# Refining a minibinder against a DUF4157 protein

The target is a DUF4157 domain-containing protein from an unclassified Chloroflexota bacterium. Its binding site combines an arginine-flanked, glycine-rich loop, a middle stretch rich in alanine and leucine, and the C-terminal helix.

Target sequence: MRVIRYCGRERLPGGERIWRRLALRAGFAGTLCVFGYGVGGRPGGEQRKAERTGELGGIGLADYEPGLIRVWLPCACQAADLDPDQLAAEGSDPLSSFAHELGHHVQHRRRGAYWNEAVAERYGRLLLRELS

Starting minibinder, 67 residues: SDGEVTVTFKEMVRRMRRVFPDATADEVREVLKKHEIADDPAEGDEINVLDMIVAKVLLRLVRAKQQ

All structures and binding effects here are computed, not measured.

The binder's third helix crosses the site, from the target's P13 and G14 to its L128 and L131. Each variant makes swaps in the parent sequence, the best design so far, and replaces it only if predicted to bind better.

## The target's C-terminal helix

The model suggests that K to E at position 34, with V to L at position 62, leaves affinity lower than before. Binder K34 grazes target L131 and S132, whereas E34 holds no lasting contact. Position 62 only brushes target S132 either way. Such faint contacts do not explain the loss.

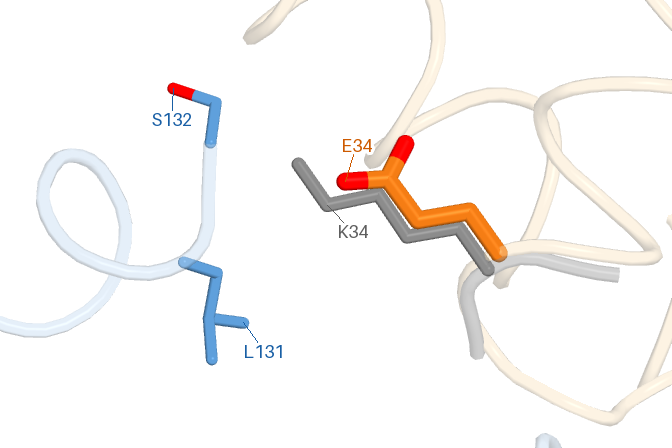
K to E at position 34, with the old side chain gray, the new one orange, and target L131 and S132 blue. The close-ups each come from a single predicted structure, whose polar contacts are dashed; a bond that most other predictions lack is treated as absent in the text.

The binder bearing K to Y at position 34 and L to I at position 61 is predicted to stick about as well as the parent sequence. Y34 only skims the target, and I61 rests on target L128 and R129 as leucine does, plausibly because the two side chains are similarly sized and nonpolar.

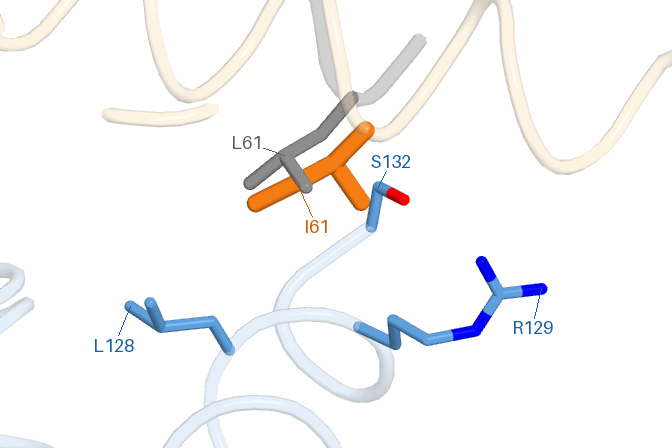
L to I at position 61, beside target L128, R129 and S132.

Next come R to A at position 18 and L to R at position 58, and the result is modelled as a far looser binder, with no reliable placement. Binder R18 only grazes target D85, but L58 lies against target L131. Forcing a charge into that nonpolar contact is the likelier cause, though neither swap is tested alone.

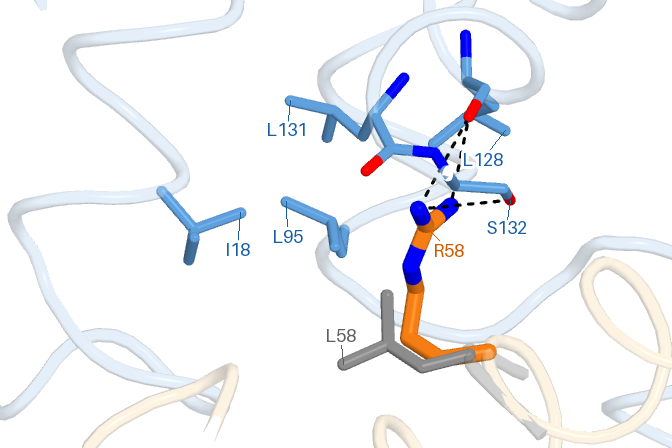
L to R at position 58, among target I18, L95, L128 and L131.

The variant with R to N at position 15 and K to A at position 65 should bind more tightly, and it becomes the parent sequence. N15 lightly meets target P84 and D85, where R15 has no stable contact. A65 gives up lysine's packing and backbone hydrogen bond with target S132. These contacts offer no clear reason for the gain.

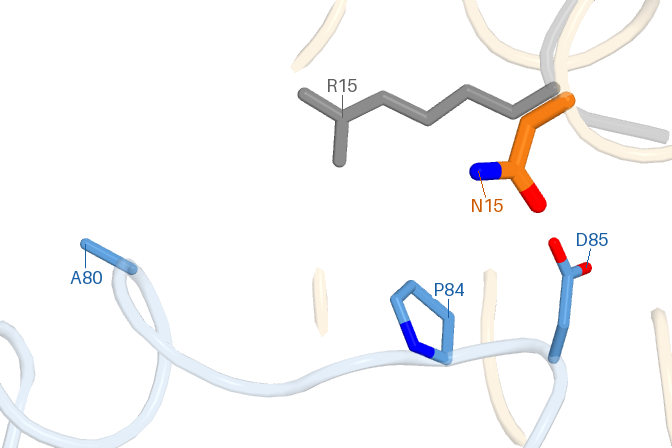
R to N at position 15, near target A80, P84 and D85.

## Along the binder's third helix

Introducing D to Y at position 51 and V to Y at position 62 sharply lowers predicted affinity. Binder D51 forms a salt bridge with target R11 and a hydrogen bond to the target's G14 backbone, while V62 hardly reaches the target. The variant has no dependable pose, perhaps because bulky, neutral tyrosine cannot replace a small carboxylate.

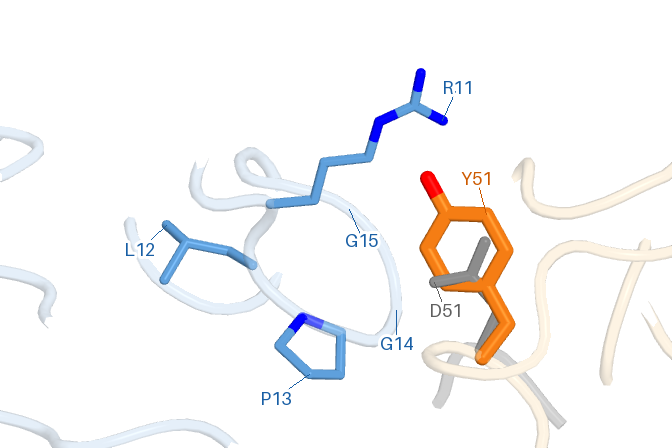
D to Y at position 51, against the target loop from R11 to G15.

For D to L at position 51 with R to P at position 60, expected affinity is severely compromised. The model cannot settle on a complex. Leucine cannot make aspartate's polar contacts, and proline, replacing an arginine that leans on target A89, tends to break helices. Either could be responsible.

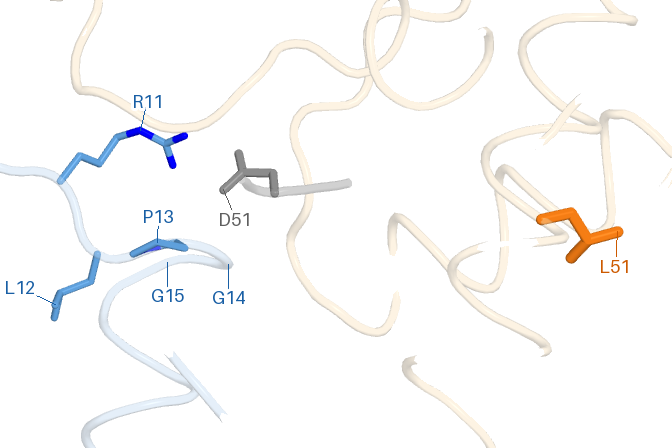
D to L at position 51, overlaid on the parent's pose beside target R11 to G15.

The model suggests that M to W at position 52, with L to Q at position 61, leaves affinity about where it was. Position 52 shifts from target P84 to L87, and binder K56 loses its salt bridge to target D85. Q61 still lies against target L128 and R129 and adds S132, so a neutral polar side chain seems tolerable here.

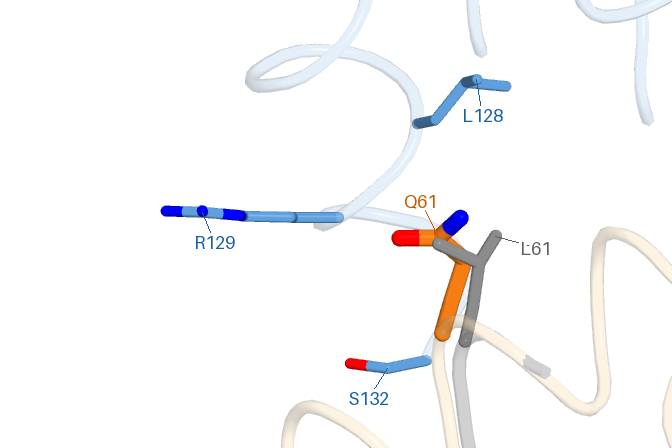
L to Q at position 61, with target L128, R129 and S132.

## The binder's loop and second strand

The binder bearing I to T at position 37 is expected to hold on about as well as the parent sequence. I37 touches target G14 and I18. Threonine loses I18 but stays against G14 and hydrogen-bonds to its backbone, apparently an even trade.

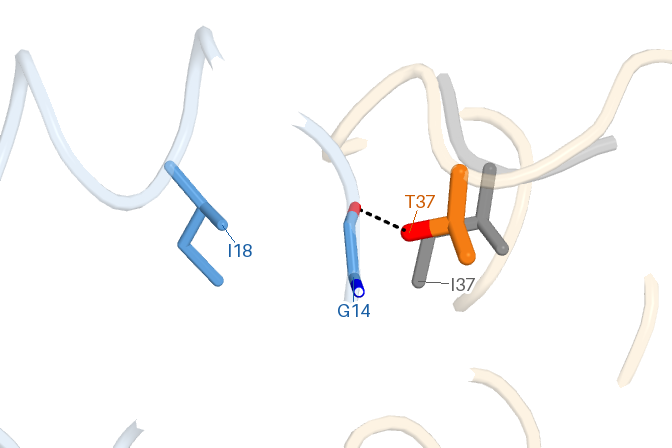
I to T at position 37, next to target G14 and I18.

With N to R at position 48, the result is a tighter predicted binder, and the swap is carried forward. N48 scarcely reaches target R11, whereas R48 lies against it. Their like charges would ordinarily repel, but arginines can stack their flat ends, and the added packing may outweigh the repulsion.

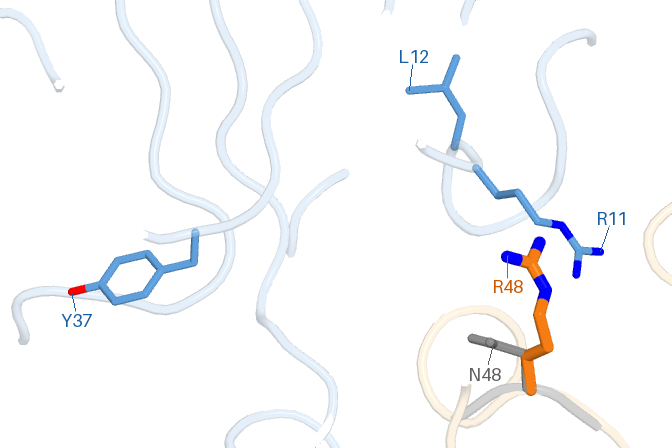
N to R at position 48, near target R11, L12 and Y37.

The variant with D to G at position 40 should bind about as well as the parent sequence. Neither residue keeps contact with the target, which fits that result, although some packing shifts along the binder's third helix.

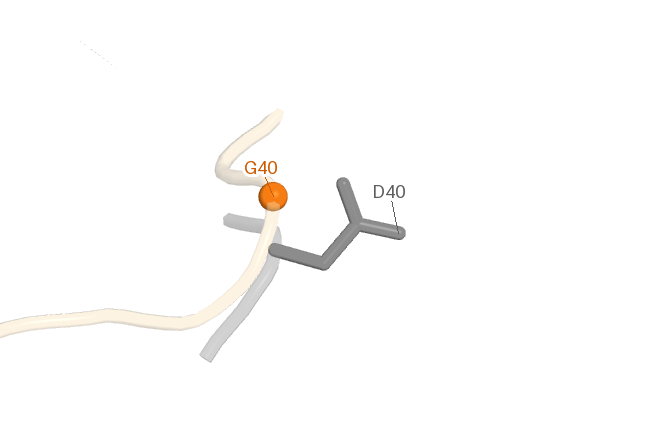
D to G at position 40, with no target residue close enough to draw.

## The target's middle stretch and its flanks

Introducing E to Q at position 36 and K to L at position 56 raises predicted affinity, and both swaps join the parent sequence. Q36 stays against target R17 without glutamate's salt bridge. L56 exchanges lysine's contacts with target P84, D85 and A88, including a salt bridge to D85, for packing against L87. Exposed salt bridges may be worth less than this nonpolar contact, but the two swaps' effects cannot be separated.

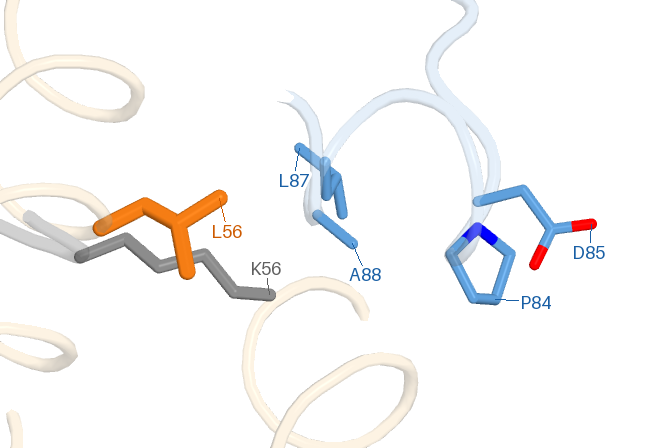
K to L at position 56, with target P84, D85, L87 and A88.

For L to D at position 61, computed affinity is severely compromised. L61 sits against target L128 and S132, while D61 meets only R129, and binder H35 loses its hydrogen bond to the target's L131 backbone. Since isoleucine and glutamine appear tolerated, the likely problem is a short, charged side chain that fails to cover target L128.

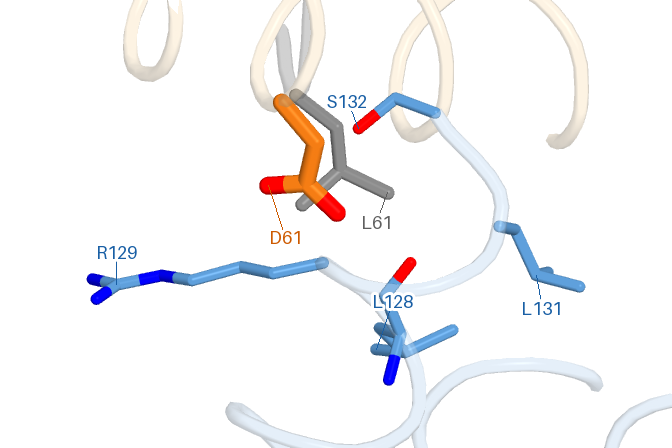
L to D at position 61, beside target L128, R129, L131 and S132.

The model suggests that L to F at position 50, with V to R at position 62, leaves affinity lower. F50 keeps leucine's contacts with target P13, P74 and A76 and adds C75 and A79, while position 62 remains peripheral. However, binder R60 loses its packing with target A88, and binder L61 with target S132. Added contact at one end of the helix may cost contact at the other.

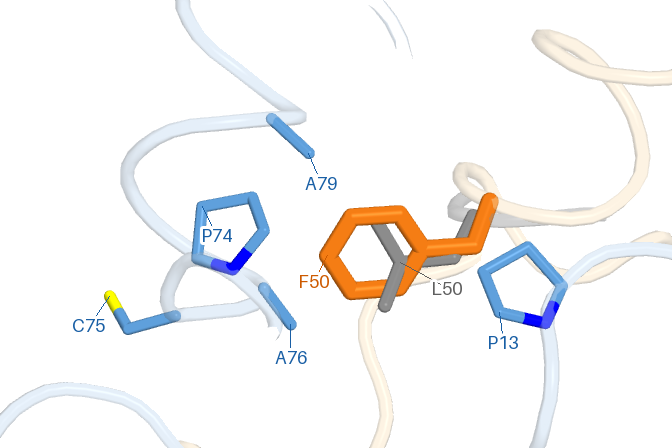
L to F at position 50, among target P13, P74, C75, A76 and A79.

## Across the site, from glycine-rich loop to C-terminus

The binder bearing I to R at position 37 is predicted to stick far worse than the parent sequence. I37 nestles against target G14, whereas the arginine variant has no credible placement. Compact threonine fits here, so arginine is probably too long, or its charge unwelcome.

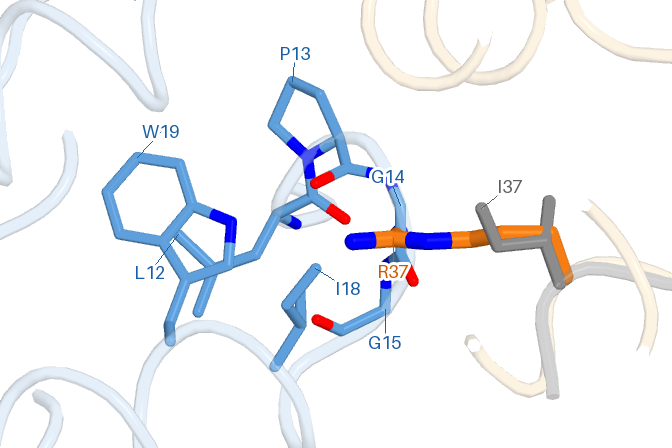
I to R at position 37, overlaid on the parent's pose near target P13, G14, I18 and W19.

Pairing L to I at position 56 with L to D at position 61 gives a far looser binder in the model. Position 56 moves from target L87 to P84, and D61 again leaves target L128 for R129. Aspartate alone produces a large loss, so this says little about isoleucine.

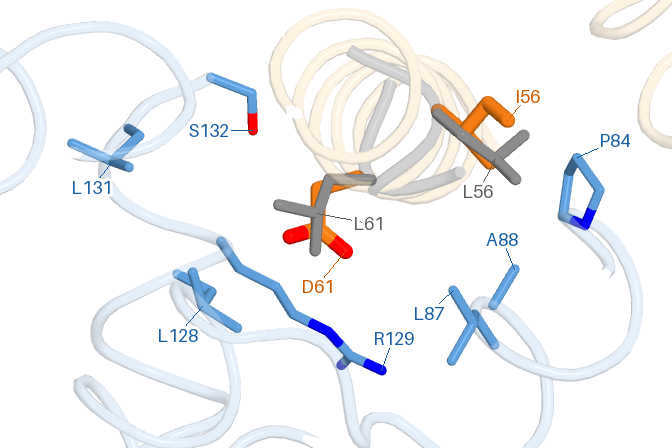
L to I at position 56 and L to D at position 61, with target P84, L87, L128 and R129.

The variant with Q to E at position 36 and V to F at position 62 should bind less tightly. E36 restores the salt bridge to target R17, and F62, like valine, only brushes target S132. Binder H35 loses its hydrogen bond to target L131, and binder L61 slides from target S132 to R129. The restored bridge seems not to compensate, though either swap could cause the loss.

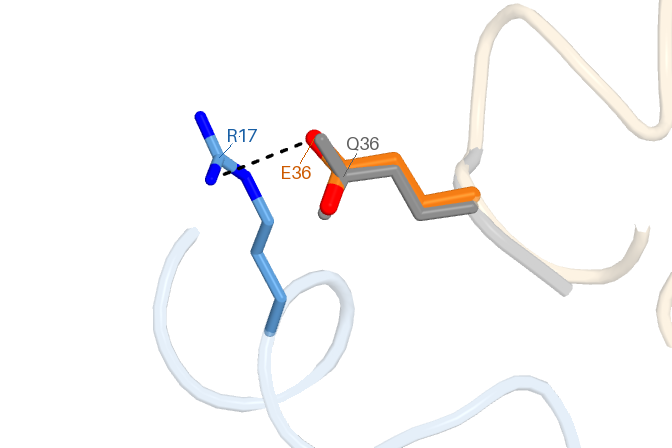
Q to E at position 36, facing target R17.

Introducing D to T at position 51 and R to A at position 60 greatly lowers predicted affinity, leaving the binding pose uncertain. In the parent sequence, D51 hydrogen-bonds to the target backbone at G14, and R60 does so at L87 and A88. The replacements may loosen both attachments at once.

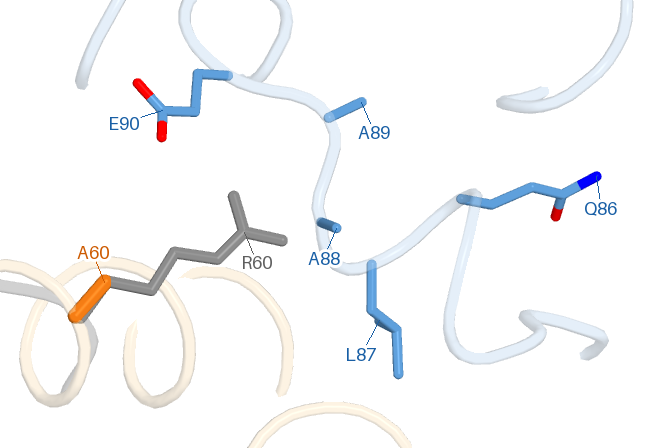
R to A at position 60, overlaid on the parent's pose beside target Q86 to E90.

## The whole interface

The best design carries R to N at position 15, E to Q at 36, N to R at 48, K to L at 56 and K to A at 65. It is predicted to bind far better than the start, with a confidently modelled interface.

Final sequence: SDGEVTVTFKEMVRNMRRVFPDATADEVREVLKKHQIADDPAEGDEIRVLDMIVALVLLRLVRAAQQ

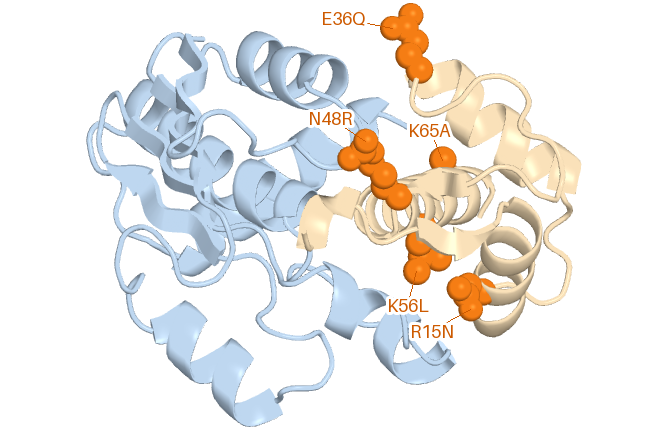
The final complex, with the target pale blue, the binder pale orange and the changed side chains as orange spheres.

The predictions favor a largely nonpolar face on the binder's third helix: L50 and V54 against target P13, L56 against target L87, and L58 against target L131. Position 61 suits an uncharged side chain that reaches target L128, position 37 a compact one beside target G14, and position 48 an arginine alongside target R11. Binder D51 and R60 supply hydrogen bonds to the target backbone and are best retained, although they are only changed in paired swaps. Salt bridges to target R17 and D85 appear dispensable.

The predictions most clearly disfavor aspartate at binder position 61 and arginine at 37. Paired swaps also caution, less directly, against arginine at 58, proline at 60 and side chains larger than valine at 62.